Interviewer: The target is a bacterial thioredoxin-like fold domain-containing protein: MIKVTLIRPDGCGHCKAVKNTLEDMKAEYPDIVVEEVDMVTKEGQEMVQKYGIMSSPGILINDEFFSMGGATKDQLKEKFDSLK

The starting antibody Fv is: VH: EVQLVESGGGLVQPGGSLRLSCAASGFTFNFPFMHWVRQAPGKGLEWVASISLRNGRTSYADSVKGRFTISADTSKNTAYLQMNSLRAEDTAVYYCARPDGKNPFIFGLAYWGQGTLVTVSS VL: DIQMTQSPSSLSASVGDRVTITCRASQSIGYDLAWYQQKPGKAPKLLIYSATKLQSGVPSRFSGSRSGTDFTLTISSLQPEDFATYYCQQNYGGPWTFGQGTKVEIK

Predicted complex (target, then binder):
Amino acid sequence: MIKVTLIRPDGCGHCKAVKNTLEDMKAEYPDIVVEEVDMVTKEGQEMVQKYGIMSSPGILINDEFFSMGGATKDQLKEKFDSLK
Amino acid sequence: EVQLVESGGGLVQPGGSLRLSCAASGFTFNFPFMHWVRQAPGKGLEWVASISLRNGRTSYADSVKGRFTISADTSKNTAYLQMNSLRAEDTAVYYCARPDGKNPFIFGLAYWGQGTLVTVSS
Amino acid sequence: DIQMTQSPSSLSASVGDRVTITCRASQSIGYDLAWYQQKPGKAPKLLIYSATKLQSGVPSRFSGSRSGTDFTLTISSLQPEDFATYYCQQNYGGPWTFGQGTKVEIK
Repeated sequence: MIKVTLIRPDGCGHCKAVKNTLEDMKAEYPDIVVEEVDMVTKEGQEMVQKYGIMSSPGILINDEFFSMGGATKDQLKEKFDSLK
Repeated sequence: EVQLVESGGGLVQPGGSLRLSCAASGFTFNFPFMHWVRQAPGKGLEWVASISLRNGRTSYADSVKGRFTISADTSKNTAYLQMNSLRAEDTAVYYCARPDGKNPFIFGLAYWGQGTLVTVSS
Repeated sequence: DIQMTQSPSSLSASVGDRVTITCRASQSIGYDLAWYQQKPGKAPKLLIYSATKLQSGVPSRFSGSRSGTDFTLTISSLQPEDFATYYCQQNYGGPWTFGQGTKVEIK
């Protein structure tokens, strides 16, 4: 299972782009699961502080910091391939 | 009372180096983000760098990547900006700033220091 | 990078006037926008955060609003102490960027 966590504000345009990319990638990586955490919640605020997130969205893969501010398909593919 | 105090500014030749400090005091929240924002004489505001004091993660403006390093000493509640390979266009007042509250995306930069002037000139 | 375009670059107004300053983001940033006031020789002062929320200690004549990617700072009745330069700033994503500023001169 590849768990992708998006830590984001409401109305996050970069999050839509990342989600669309992840949806397109499910053909090759069918076990992707996407979870969203709202930054204004207690959980979201704790994650922002824990992972040092300074750009929207914060992106975790299997509960480890991966990226912030977005991710390209190539970046995600490289990471997912390393998990196989 | 919350206070941010910058120090370390001065006159330096092009290619030189300078280290700025931002000491924070009076915070009742242990929220770990600090930021540097600069303003060239007669110009607008430019974000420079940010650091999480909790885990050391950093972020930089493209104009300073590879030349400036932000760091922190959490035991002193102090952030630093090491500025190397300085250029005339780095001449500015440098402010440190932080948000009010725990989430930097919600609260804007509520606290600012007085600024420290860096002049890069022959 | 997200560009923030302010208009006007400067304006003159009389005490008591309603003043409106606009900031446009080059892409959607939700409500992740702040407004700052800066007087000569001083650090910026936060006025509005989250596009519409008044910072503690800021007079209620200041307000902020959002319509899509257009953001507005309004001073409902300009006071002599409001002579300053005003900046918007997106804090949605790095690099965090400021508008170029709007200088408000009181006649």

Where do they meet?

Designer: The heavy chain covers the target's V48 to M54, while the light chain reaches C12 to H14 and M54 to S56. Binder residues carry H: or L:, target residues have no prefix, and each chain is numbered sequentially. Every structure and outcome here is a model's prediction, with nothing measured.

Interviewer: What does the replacement L:Y92A do?

Designer: The tyrosine lies against C12, H14 and S56, hydrogen-bonding to the backbones of G13, H14 and S56. The calculation favors the mutant, making it the running best. Alanine gives up the C12 to H14 contacts but adds backbone bonding to S56. Perhaps the ring's bulk keeps the loop from settling.

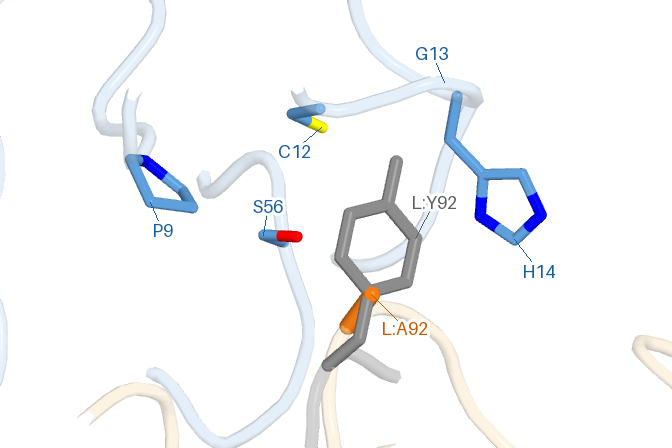
L:Y92A near P9, C12, G13, H14 and S56, with the old side chain gray, the new orange and the target blue. Here and below, any dashes link polar atoms that lie close in one sampled model; only those that persist from model to model count as bonds in the text.

Interviewer: And L:G93L+L:G94T on top of that?

Designer: L:G93 grazes H14, S55 and S56, and L:G94's backbone bonds to S55. The pair is superior by the score and carries forward. Leucine rests on H14 and G69; threonine meets M54 and adds a hydrogen bond to S55. Both plausibly fill space that glycine leaves empty, though neither can be credited alone.

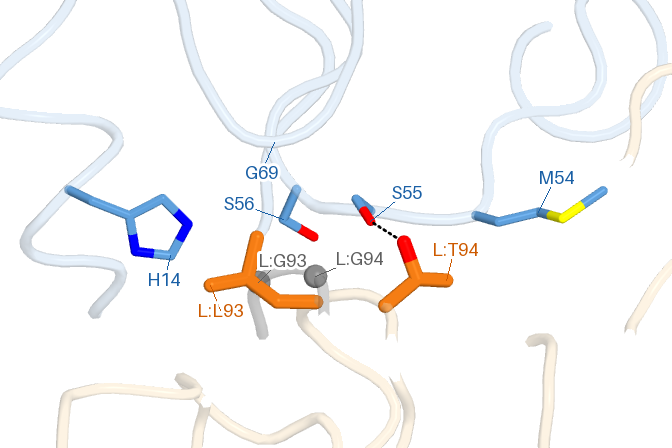
L:G93L+L:G94T with H14, M54, S55, S56 and G69.

Interviewer: What about H:F105L?

Designer: In the running best, this phenylalanine leans on V40. The score is level. Leucine only brushes Q45, suggesting that the V40 contact contributes little.

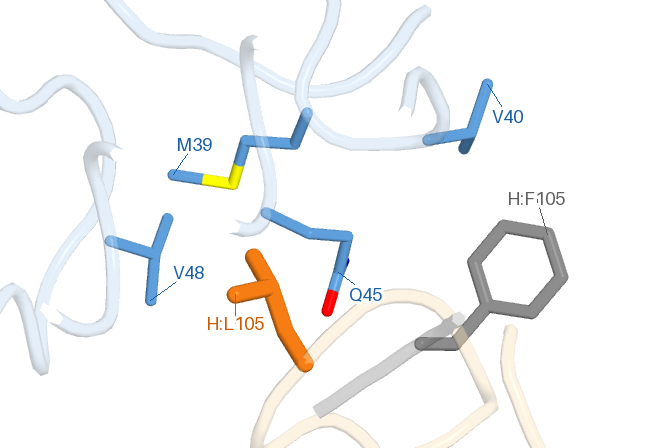
H:F105L beside M39, V40, Q45 and V48.

Interviewer: How does H:F31N fare?

Designer: That ring sits against Q49, and the calculation is indifferent to replacing it. Asparagine hardly reaches Q49, and H:R54 loses it too. New contacts, H:F107 with M39 and L:D32 with S56, may compensate.

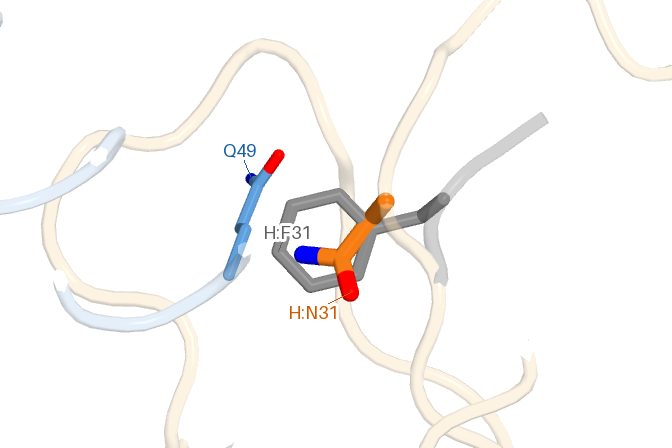
H:F31N next to Q49.

Interviewer: And H:P104M?

Designer: The proline's backbone hydrogen-bonds to Q45. The mutant ties with the running best. Methionine merely skims Q45, so that bond looks dispensable.

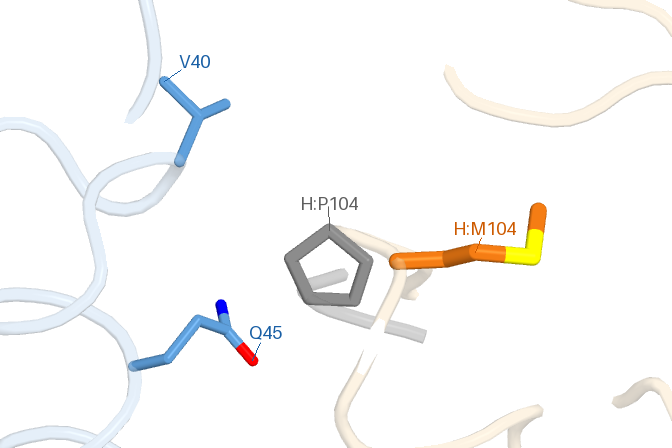
H:P104M with V40 and Q45.

Interviewer: What happens with H:P32A+H:N55T?

Designer: H:P32 touches Q49, and H:N55 bonds to the backbones of K50 and Y51. Neither version is favored. Alanine keeps Q49, while threonine trades the bonds for contact with Y51. H:F31 leaves Q49 and L:D32 bonds to S56, so gains and losses may cancel.

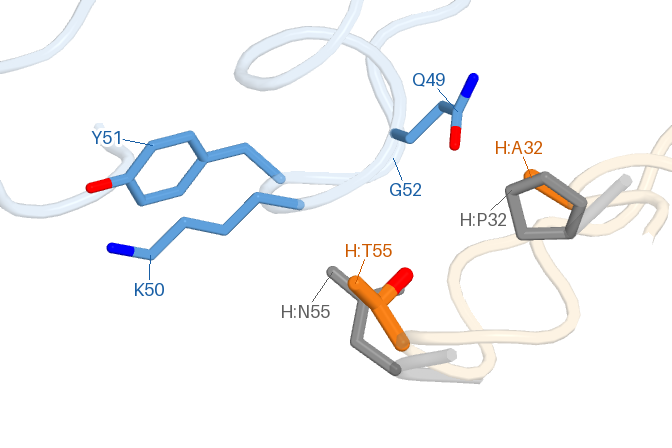
H:P32A+H:N55T near Q49, K50, Y51 and G52.

Interviewer: And L:S28G+L:D32N?

Designer: The serine lightly touches G11, G13 and H14, the aspartate P9 and S56. The score holds steady. Glycine grazes G11 and C12, and asparagine P9, M39 and V40. Contacts around M54 reshuffle, but neither new residue seems to gain a firm hold.

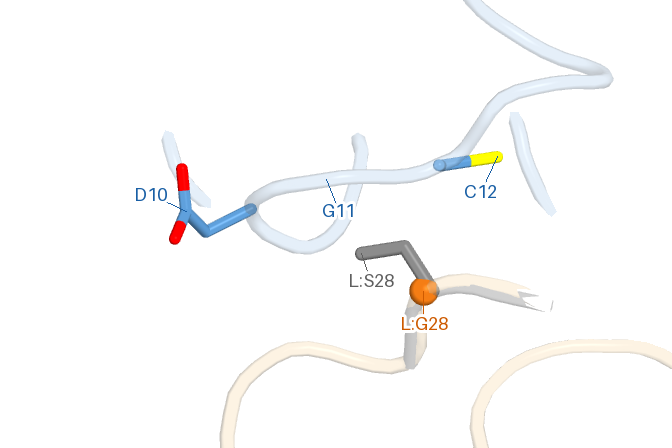
L:S28G near D10, G11 and C12, with the old binder laid onto the new pose.

Interviewer: What does H:N55V give?

Designer: It removes the amide that bonds to the K50 and Y51 backbones. The calculation shows no preference. Valine cannot make those side-chain bonds and only skirts K50 to G52. Taken with the threonine mutant, this suggests they are optional.

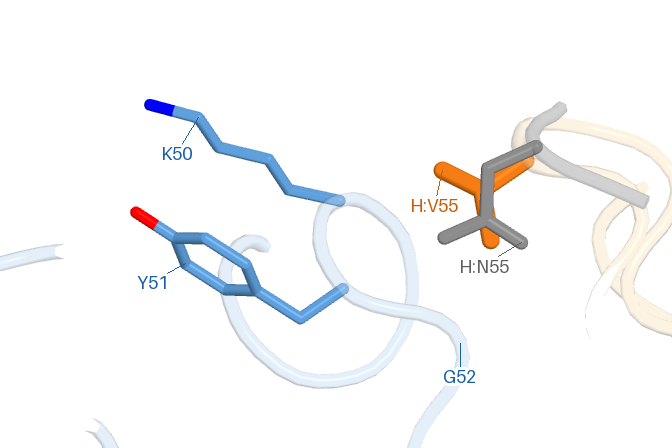
H:N55V beside K50, Y51 and G52.

Interviewer: And H:F105T?

Designer: A small polar residue replaces the ring on V40, and the result is a draw. Like leucine, threonine just brushes Q45, so a large hydrophobe appears unnecessary here.

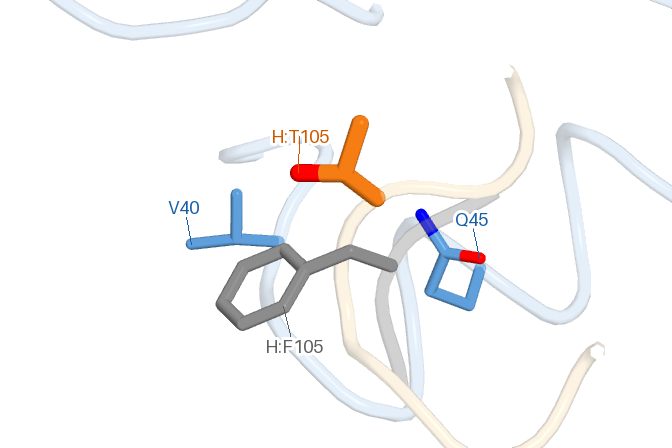
H:F105T with V40 and Q45.

Interviewer: How about L:Y31E?

Designer: The tyrosine has only a faint contact with D10. By the score, little changes. Glutamate finds no lasting partner, probably leaving its charge in solvent.

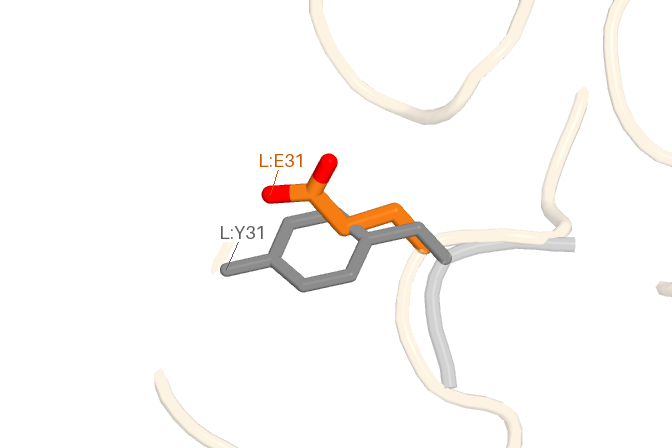
L:Y31E, with no target residue close enough to draw.

Interviewer: And L:G30F?

Designer: This glycine just reaches G11. The mutant is disfavored by the calculation and is dropped. The ring does lie against G11 and C12, so contact alone doesn't explain it. Bulk may crowd that loop, or the binder's backbone may need glycine's flexibility.

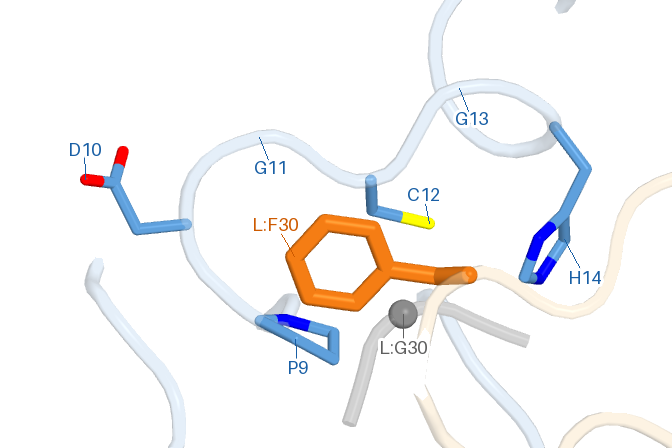
L:G30F beside the target stretch from P9 to H14.

Interviewer: What comes of L:D32M?

Designer: The aspartate sits loosely by P9 and S56. The mutant is superior by the score and becomes the running best. Methionine nestles against P9 and M39, L:Y31 also meets P9, and L:S28 gains a backbone bond with G13, although L:T94 loses M54. A flexible nonpolar chain probably suits this greasy patch. Removing the charge seems insufficient, since the mutant containing asparagine only ties.

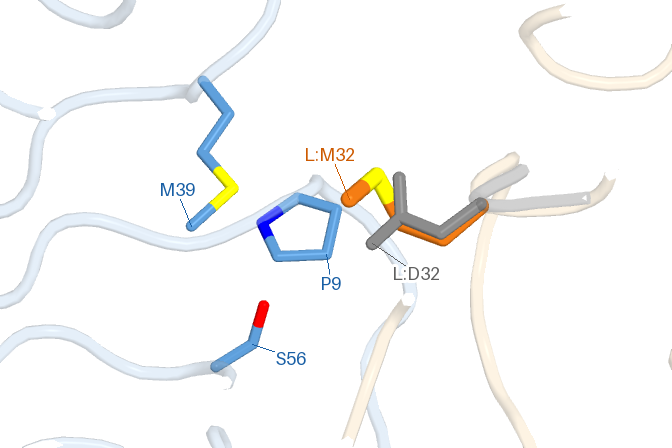
L:D32M with P9, M39 and S56.

Interviewer: On that background, H:F105Y?

Designer: The phenylalanine still rests on V40. The calculation rates the two alike. Tyrosine moves onto V48, I53 and M54 and bonds to the backbone from I53 to S55. However, H:P104 loses Q45, H:I106 loses V48 and H:F107 loses M54, so it apparently just takes over from its neighbors.

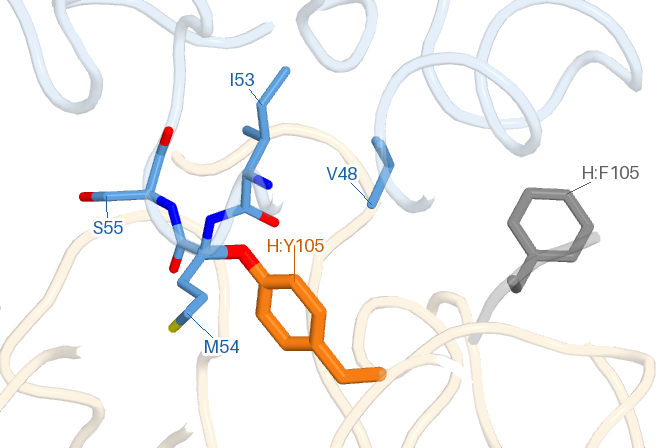
H:F105Y near V48, I53, M54 and S55, with the old binder laid onto the new pose.

Interviewer: And H:S59N?

Designer: The serine is in slight contact with M54 and M68. The mutant is neither superior nor inferior. Asparagine fits more closely against both, but a polar amide may gain little from methionines.

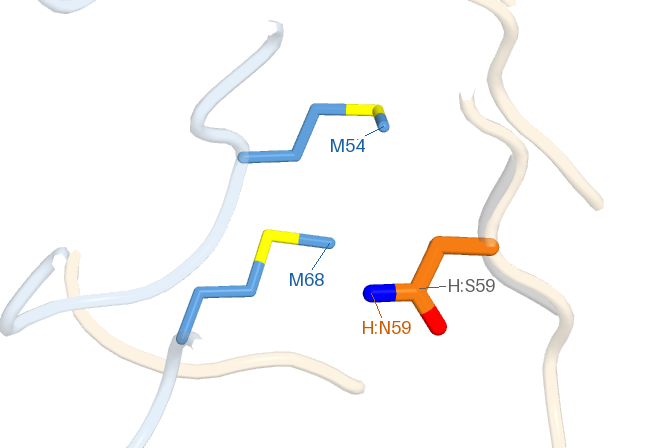
H:S59N with M54 and M68.

Interviewer: What about the charge reversal H:R54E?

Designer: The arginine lies along K50. The score stays essentially flat. Glutamate hydrogen-bonds to Q49 rather than pairing with the lysine, and H:F107 shifts from M54 to M39. Charge seems to matter little here.

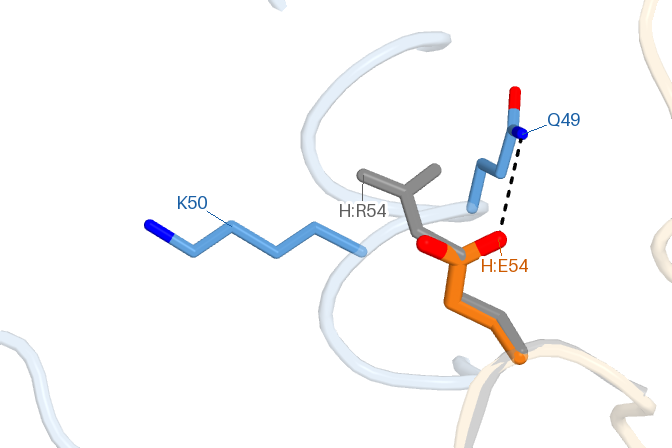
H:R54E near Q49 and K50.

Interviewer: And H:P32Q?

Designer: The proline touches Q49. This mutant comes out even. Glutamine makes no stable contact, H:P104 loses Q45, and H:F107 lets go of V48 and M54. The contacts don't explain why this costs nothing.

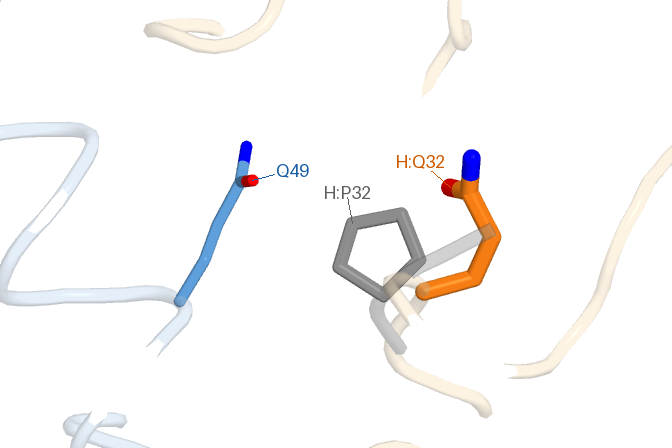
H:P32Q next to Q49.

Interviewer: Which design is best overall?

Designer: The one carrying L:D32M+L:Y92A+L:G93L+L:G94T. It is far superior to the start by the score, and its interface is predicted with confidence. Its sequence is: VH: EVQLVESGGGLVQPGGSLRLSCAASGFTFNFPFMHWVRQAPGKGLEWVASISLRNGRTSYADSVKGRFTISADTSKNTAYLQMNSLRAEDTAVYYCARPDGKNPFIFGLAYWGQGTLVTVSS VL: DIQMTQSPSSLSASVGDRVTITCRASQSIGYMLAWYQQKPGKAPKLLIYSATKLQSGVPSRFSGSRSGTDFTLTISSLQPEDFATYYCQQNALTPWTFGQGTKVEIK

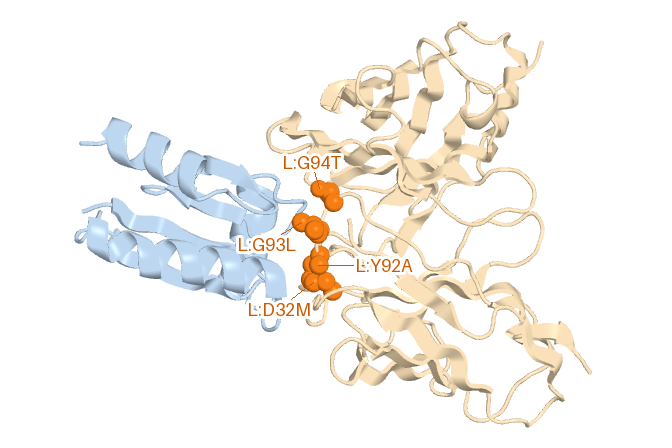
The whole final complex, target pale blue and binder pale orange, with side chains that differ from the start as orange spheres.

Interviewer: So what does this target want from a binder?

Designer: The predictions favor a close-fitting light chain. That means a small residue at L:92 with its backbone bonded to S56, and a flexible hydrophobe at L:32 against P9 and M39. As a pair, they favor a nonpolar L:93 over H14 and G69 with a hydroxyl at L:94 for S55. Glycine at L:30 bonds backbone to backbone with G11, while L:Y31 engages P9, D38 and V40.

Around M54, the model places the aromatic rings of H:F33, H:F107 and L:W96, with H:R57 spanning M54, F65 and M68, though no mutant tests these. The heavy-chain positions that are varied tolerate their replacements without gain. The predictions argue against bulky rings at L:30 and L:92, and give no reward for new contacts that merely displace a neighbor's.